User: The target is a bacterial MarR family transcriptional regulator: MSDQDMIVALHPDPAKQGTRVTKATYDSYRAALLQVIPAGADGVPFTALRELVLPHLPAGLSATTSPGWWTTTVKLDLEARGLIERVPGSKPQMVRRTAT

The starting antibody Fv, numbered sequentially along each chain, is: VH: EVQLVQSGAEVKKPGSSVKVSCKASGGSFINYVSNWVRQAPGQGLEWMGGINLRAGIINYAQKFQGRVTITADESTSTAYMELSSLRSEDTAVYFCARRGLLGGGSMGIWGQGTMVTVSS VL: QSVLTQPPSASGTPGLRVTISCSGSSSNIGLMGVNWYQHLPGTAPKLLIHSDNKRASGVPDRFSGSKSGTSASLAISGLQSEDEADYYCAALDINTEHVVFGGGTKLTVL

Structure prediction before any mutation:
Amino acid sequence: MSDQDMIVALHPDPAKQGTRVTKATYDSYRAALLQVIPAGADGVPFTALRELVLPHLPAGLSATTSPGWWTTTVKLDLEARGLIERVPGSKPQMVRRTAT
Amino acid sequence: EVQLVQSGAEVKKPGSSVKVSCKASGGSFINYVSNWVRQAPGQGLEWMGGINLRAGIINYAQKFQGRVTITADESTSTAYMELSSLRSEDTAVYFCARRGLLGGGSMGIWGQGTMVTVSS
Amino acid sequence: QSVLTQPPSASGTPGLRVTISCSGSSSNIGLMGVNWYQHLPGTAPKLLIHSDNKRASGVPDRFSGSKSGTSASLAISGLQSEDEADYYCAALDINTEHVVFGGGTKLTVL
Repeated sequence: MSDQDMIVALHPDPAKQGTRVTKATYDSYRAALLQVIPAGADGVPFTALRELVLPHLPAGLSATTSPGWWTTTVKLDLEARGLIERVPGSKPQMVRRTAT
Repeated sequence: EVQLVQSGAEVKKPGSSVKVSCKASGGSFINYVSNWVRQAPGQGLEWMGGINLRAGIINYAQKFQGRVTITADESTSTAYMELSSLRSEDTAVYFCARRGLLGGGSMGIWGQGTMVTVSS
Repeated sequence: QSVLTQPPSASGTPGLRVTISCSGSSSNIGLMGVNWYQHLPGTAPKLLIHSDNKRASGVPDRFSGSKSGTSASLAISGLQSEDEADYYCAALDINTEHVVFGGGTKLTVL
């Protein structure tokens, strides 16, 4: 696996190193997460994302990867990049796409 | 109640640089995305770039890539925007604006603006 | 040239309703939250609407936002003379990760 096939998934804590992951798998989970995380103010529960992404993944990917780990890893990257956010004060954690 | 206080107006010659500061007053330093937006006379709002302080990510609008540098000093709760190789068309009011990363995350907190005039 | 498209001007009659449109693409308005800003010359822009349709704190309920596909709309009902201002839509673009603005709409109250 060459460095061209890898990406570093960021962590919201700047003191932590990112995680090197396969770019193809990262891209698939990113696309799925952005399909299921809404722009609307109320968002969706973080705990629901693992199940919500499954129908949006390429065939067989959920069987050959760990959806829980990948969903969390890519969700953290999207938060670090400011593309999704936690709804303020939400308990349980609700997530939505960033407005700007 | 956070307020953003920007440095004062500047008059600059073409080819020089300007560095505008934006200090958060009355608030603690927290994870923000600090954005810079300008408005030239008779023009609309134009995003220049932003710094995601929590992740250490800096994005620049392509128009300003290579001329703009955005930094932050966490100890003073101050963000900076430096624009180099100034031209007359860079005459504008420059605003800083912050978005919180923990939700409510729109640019709802703006500085008062800094007028930069570029003339020979 | 702005990434998001707004009409350059709009006008309305006091007490009536006006709408301001904003057109973008699937990578910004289609996928990301849309903001609306009011801008009076000599002042900082003021956030009116975020997350497509949520009013910012202190904004009167006569301001509302909506989104359909890649288009967004700001509506102002019960139009007042102090609503005369420039109005901007904005969103993140997921492909560039940049903030993109509309060109602005100058609203005149007649």

Expert: Every structure and binding outcome here comes from prediction, and none from measurement.

User: With H: and L: marking the antibody's heavy and light chains, and target residues unprefixed, what does H:Gly103Ser do?

Expert: It is predicted to boost binding and joins the parent sequence. In CDR-H3, the glycine grazes Glu85, Arg86 and Pro88, and the serine only the latter two. However, neighbouring H:Leu102 now rests against Glu79. Serine is less flexible than glycine, so it may help by steadying the loop.

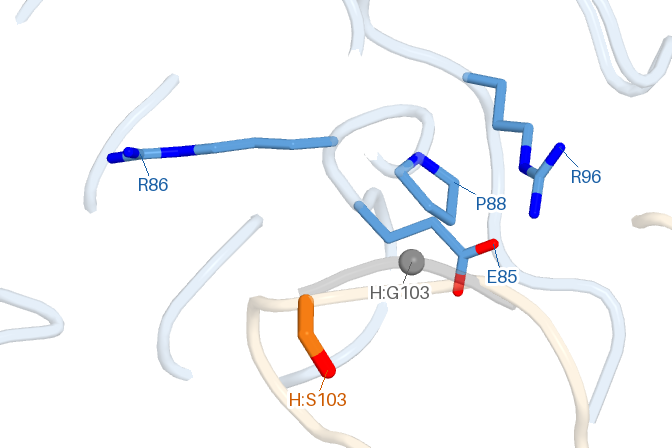
H:Gly103Ser is shown with the old residue gray, the new one orange, and the target's Glu85, Arg86, Pro88 and Arg96 blue. Here and below, any dashes link polar atoms that lie close in one sampled model; the text goes by what most predictions agree on, which may be fewer bonds.

User: What about L:His50Trp, in the framework?

Expert: This mutant shows a large predicted loss. The histidine lightly brushes Arg96, whereas with tryptophan the antibody cannot be placed reliably on the target. There may be too little room for the larger double ring.

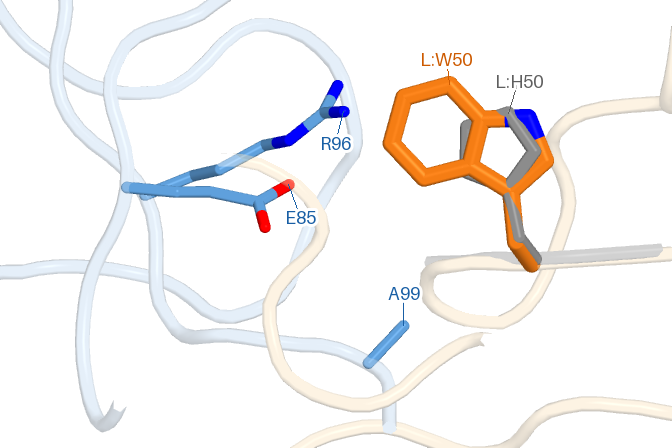
L:His50Trp is overlaid on the parent pose beside Glu85, Arg96 and Ala99.

User: How does L:Gly30Glu fare in CDR-L1?

Expert: It is predicted to diminish binding sharply. The glycine has no lasting contact with the target, yet the mutant lacks a dependable binding mode. In the starting design, the next three residues hold Arg97 and Thr98, partly through backbone hydrogen bonds, so glycine may permit a loop shape they need.

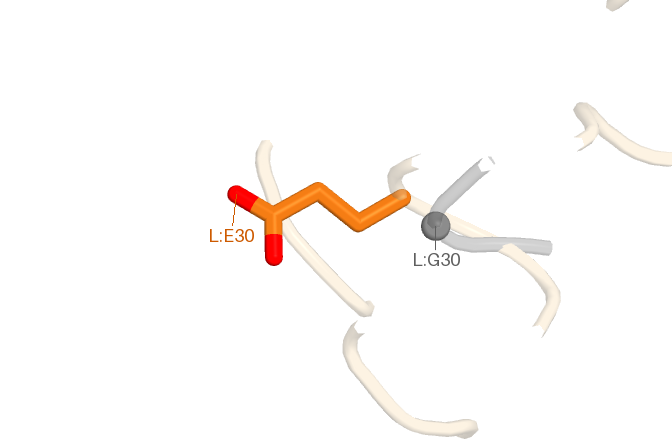
L:Gly30Glu is shown with no target residue close enough to draw.

User: And L:Asn35His, in the same loop?

Expert: A large loss is predicted. The asparagine sits against Ala99 and Thr100, the end of the target sequence, and histidine leaves the arrangement of the complex uncertain. A ring may not fit where the compact amide does.

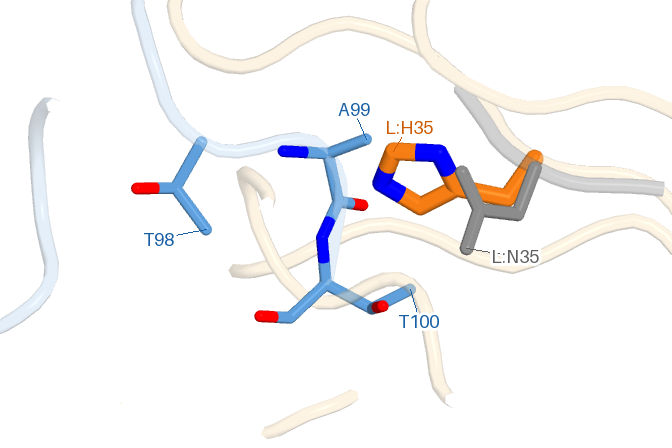
L:Asn35His is overlaid on the parent pose near Thr98, Ala99 and Thr100.

User: What happens with H:Phe29Ile in CDR-H1?

Expert: It brings a predicted gain and is carried forward alongside H:Gly103Ser. Neither residue touches the target consistently, so the contacts do not explain it. This position usually points into the antibody, where a smaller hydrophobic side chain might adjust how the loop sits.

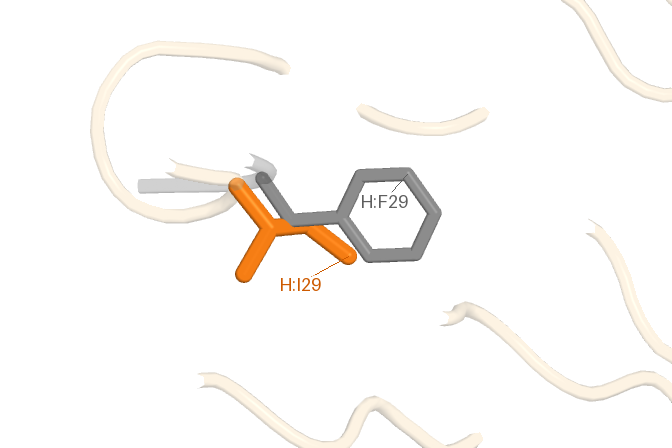
H:Phe29Ile appears with no target residue within drawing range.

User: What does L:Leu92Phe do in CDR-L3?

Expert: The mutation is predicted to diminish binding greatly. Leucine lies against Thr100, while phenylalanine meets Leu83 instead. Meanwhile, L:Glu97 loses its contact with Leu83, and L:Asn35 its contact with Ala99. The ring is still hydrophobic, but its bulk seems to disturb the surrounding fit.

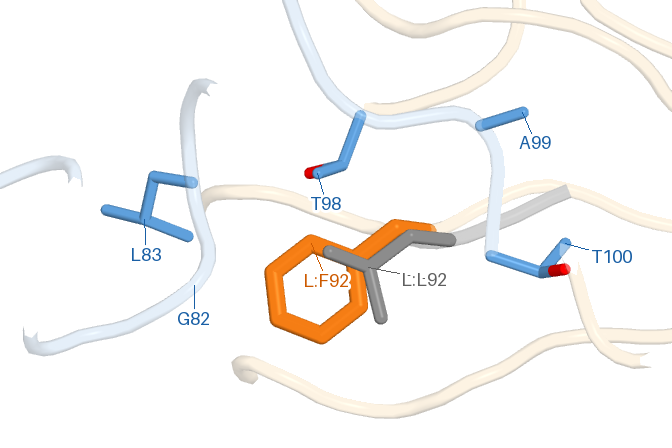
L:Leu92Phe is shown with Gly82, Leu83, Thr98, Ala99 and Thr100.

User: How about L:Asp52Asn in CDR-L2?

Expert: The result is a steep predicted loss. Aspartate only skims Ala39 and Gly40, but with asparagine no convincing complex emerges. The two have similar shapes, so the negative charge may matter, although these faint contacts do not show why.

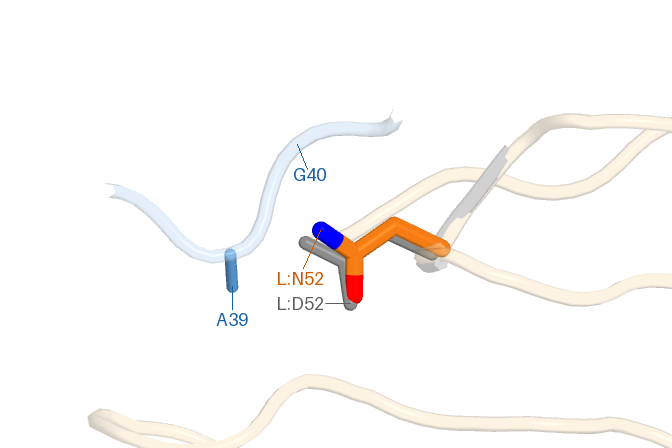
L:Asp52Asn is superimposed on the parent pose beside Ala39 and Gly40.

User: What comes of L:Ile94Val in CDR-L3?

Expert: It is predicted to diminish binding substantially. Isoleucine reaches both Leu34 and Leu83. Valine, one carbon smaller, keeps Leu34 and loses Leu83. Its backbone gains a hydrogen bond to Arg30, and L:Leu92 picks up Thr98, but these do not compensate. Spanning both target leucines appears to be valuable.

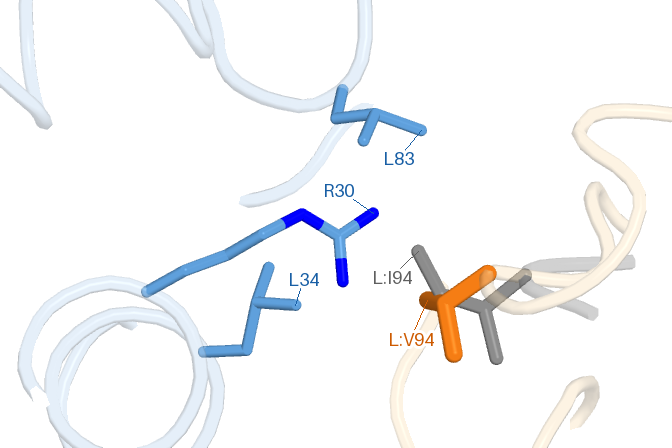
L:Ile94Val is shown with Arg30, Leu34 and Leu83.

User: And H:Arg99Lys in CDR-H3?

Expert: This mutation is predicted to boost binding, and the parent sequence takes it up. Arginine hydrogen-bonds to the Gly82 backbone and lies against Thr98 and Thr100. Lysine keeps the Thr100 contact, forms a salt bridge with Glu85 and hydrogen-bonds to the Ala99 backbone. H:Ser106 also gains a hydrogen bond to the Thr100 backbone. Both side chains are positive, so the benefit probably comes from where lysine's smaller tip can place its charge.

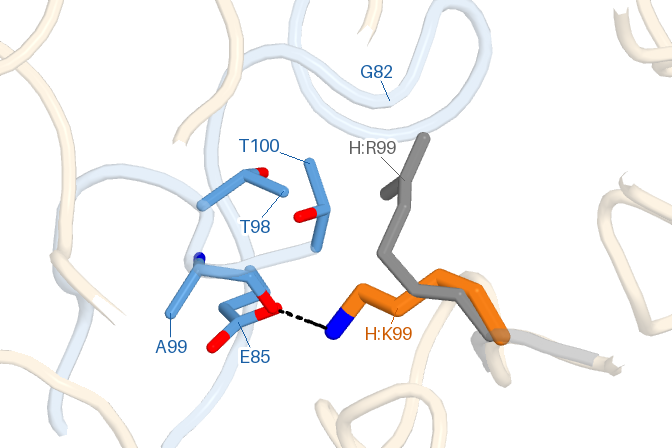
H:Arg99Lys is shown among Gly82, Glu85, Thr98, Ala99 and Thr100.

User: What is the effect of L:Leu92Thr?

Expert: It gives a large predicted loss. Threonine replaces leucine's packing against Thr100 with hydrogen bonds from its side chain and backbone. Other contacts appear too: the H:Gly105 backbone bonds to Glu85, L:Met32 meets Leu83, and L:Asn35 meets Thr100. But H:Lys99 no longer rests on Thr100, and H:Ser106 loses its bonds to the Ala99 and Thr100 backbone. The new contacts seem a poor exchange for leucine's nonpolar fit and the heavy chain's hold on the target's tail.

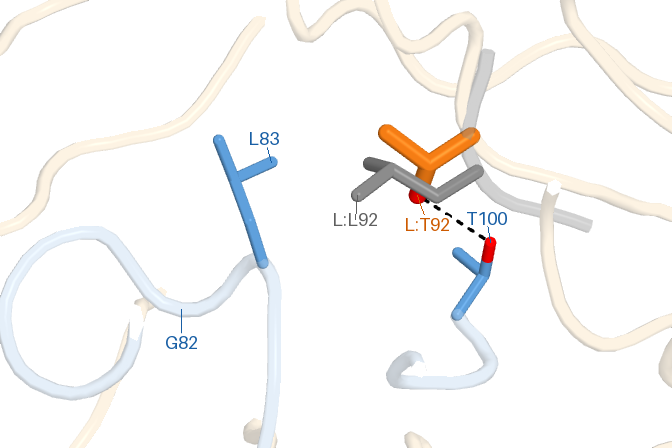
L:Leu92Thr is shown beside Gly82, Leu83 and Thr100.

User: How does H:Leu102Pro turn out in CDR-H3?

Expert: Proline is predicted to diminish binding severely. In the parent sequence, leucine now nestles against Pro12 and Arg86 and shares a backbone-to-backbone hydrogen bond with Arg86. The mutant has no trustworthy placement. Proline lacks a backbone NH, restricts the loop and has less reach, any of which could undo that pairing.

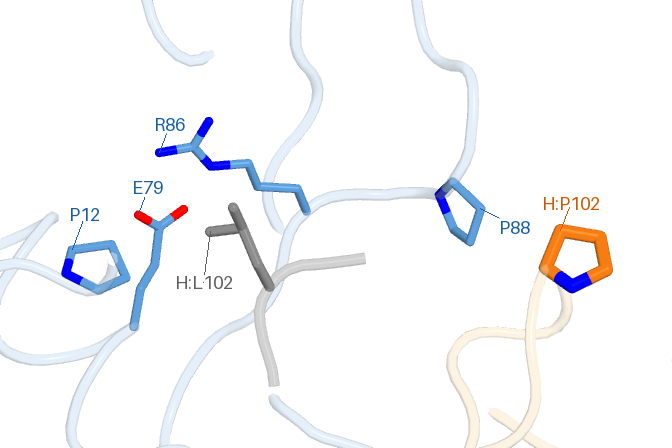
H:Leu102Pro is overlaid on the parent pose with Pro12, Glu79, Arg86 and Pro88.

User: What about L:Asn35Phe?

Expert: The predicted loss is large. Asparagine touches Ala99 and hydrogen-bonds to the Thr100 backbone, while the mutant's position on the target is unresolved. Phenylalanine's side chain cannot make that bond. Since histidine can form hydrogen bonds and also fares badly, size and geometry probably count as well.

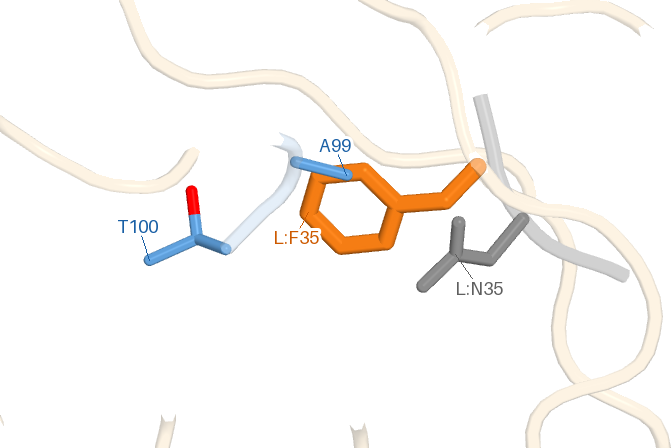
L:Asn35Phe is shown with Ala99 and Thr100.

User: What does L:Asp52Gly do?

Expert: It is predicted to diminish binding, plainly but not drastically. Aspartate's glancing contacts with Ala39 and Gly40 disappear, and glycine makes no stable ones. Both glycine and asparagine remove the charge, which fits a role for it, though the contacts leave glycine's milder effect unexplained.

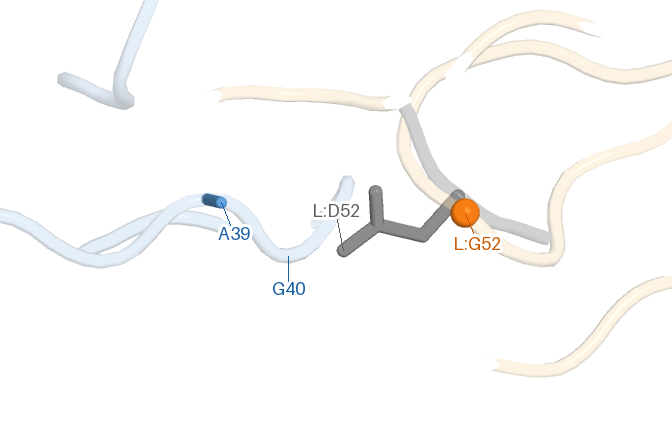
L:Asp52Gly is shown next to Ala39 and Gly40.

User: And L:Leu92Tyr?

Expert: A heavy predicted loss follows. Tyrosine keeps leucine's contact with Thr100 and adds Leu83, and L:Asn35 gains a hydrogen bond to Thr100. However, H:Lys99 loses its salt bridge with Glu85, and both it and H:Ser106 lose their bonds to the Ala99 backbone. Phenylalanine, threonine and tyrosine all cost other residues their contacts, suggesting that leucine's shape helps seat the tail for its neighbours.

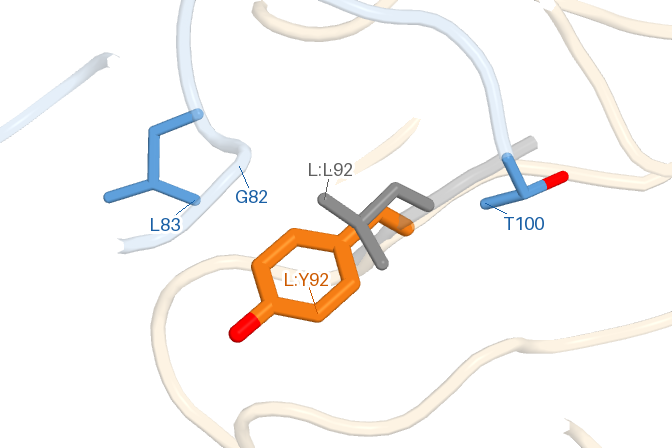
L:Leu92Tyr is shown alongside Gly82, Leu83 and Thr100.

User: How does H:Lys99Leu fare?

Expert: It is predicted to diminish binding markedly. Lysine engages Glu85, Ala99 and Thr100, whereas leucine finds no consistent partner and the antibody shifts on the target. H:Leu102 leaves Pro12, and H:Ser106 loses its bonds to Ala99 and Thr100. Unlike lysine or arginine, leucine's side chain offers neither charge nor hydrogen bonds, which likely removes an anchor for the loop.

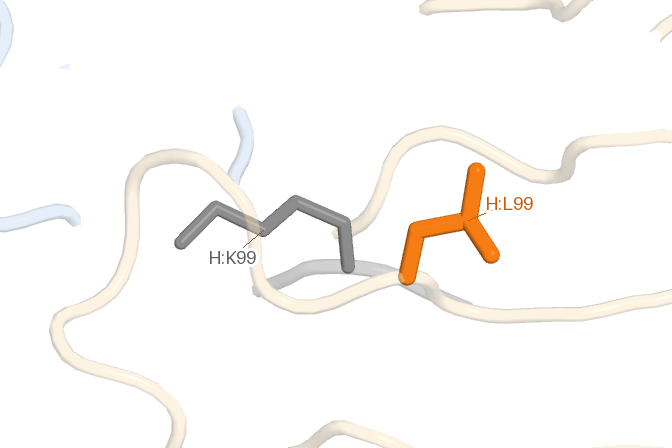
H:Lys99Leu is shown with the parent antibody laid onto the mutant pose and no target residue near enough to draw.

User: What happens with L:Ala91Glu in CDR-L3?

Expert: This mutant has a large predicted loss. Alanine just brushes Thr100, and with glutamate the binding mode becomes unclear. A longer, charged side chain may crowd the tail or be costly to bury beside it.

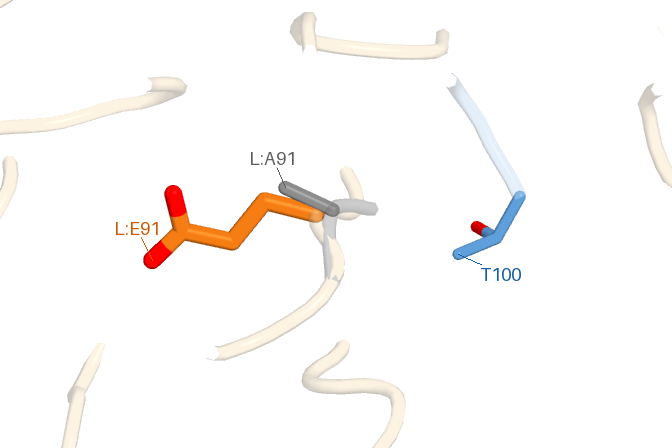
L:Ala91Glu is overlaid on the parent pose next to Thr100.

User: Which design is best overall?

Expert: The one combining H:Phe29Ile, H:Arg99Lys and H:Gly103Ser with the original light chain. It shows a large predicted gain over the start, and its interface is modelled with confidence.

Its sequence is: VH: EVQLVQSGAEVKKPGSSVKVSCKASGGSIINYVSNWVRQAPGQGLEWMGGINLRAGIINYAQKFQGRVTITADESTSTAYMELSSLRSEDTAVYFCARKGLLSGGSMGIWGQGTMVTVSS VL: QSVLTQPPSASGTPGLRVTISCSGSSSNIGLMGVNWYQHLPGTAPKLLIHSDNKRASGVPDRFSGSKSGTSASLAISGLQSEDEADYYCAALDINTEHVVFGGGTKLTVL

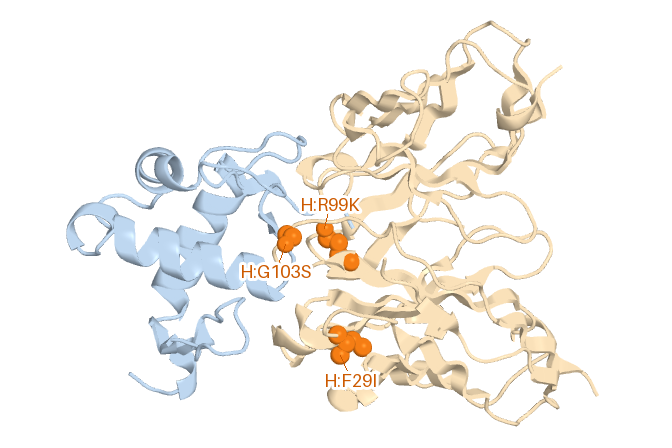
The whole complex shows the target in pale blue and the antibody in pale orange, with H:Phe29Ile, H:Arg99Lys and H:Gly103Ser as orange spheres.

User: What does this target want from a binder?

Expert: The predictions favor holding the target's tail, Arg97 to Thr100, with both chains. H:Lys99 links that tail to Glu85 with a well-placed positive charge, while H:Ser106, H:Met107 and L:Gly33 hydrogen-bond to the tail's backbone. Around it, the preferred side chains are a compact amide at L:Asn35, a small one at L:Ala91 and a medium aliphatic one at L:Leu92.

Beyond the tail, they favor hydrophobic reach at H:Leu102, against Pro12 and Arg86, and at L:Ile94, against Leu34. H:Arg54 also bonds to the backbone of the loop from His11 to Lys16, though no mutant tests it. Where direct contact is faint or absent, they prefer H:Ile29, H:Ser103, L:Gly30 and an acidic L:Asp52.

They argue against rings in place of L:Asn35 or L:Leu92, more bulk at L:His50, glutamate at L:Gly30 or L:Ala91, proline at H:Leu102, a nonpolar replacement for H:Lys99, and shortening L:Leu92 or L:Ile94, even when that adds hydrogen bonds.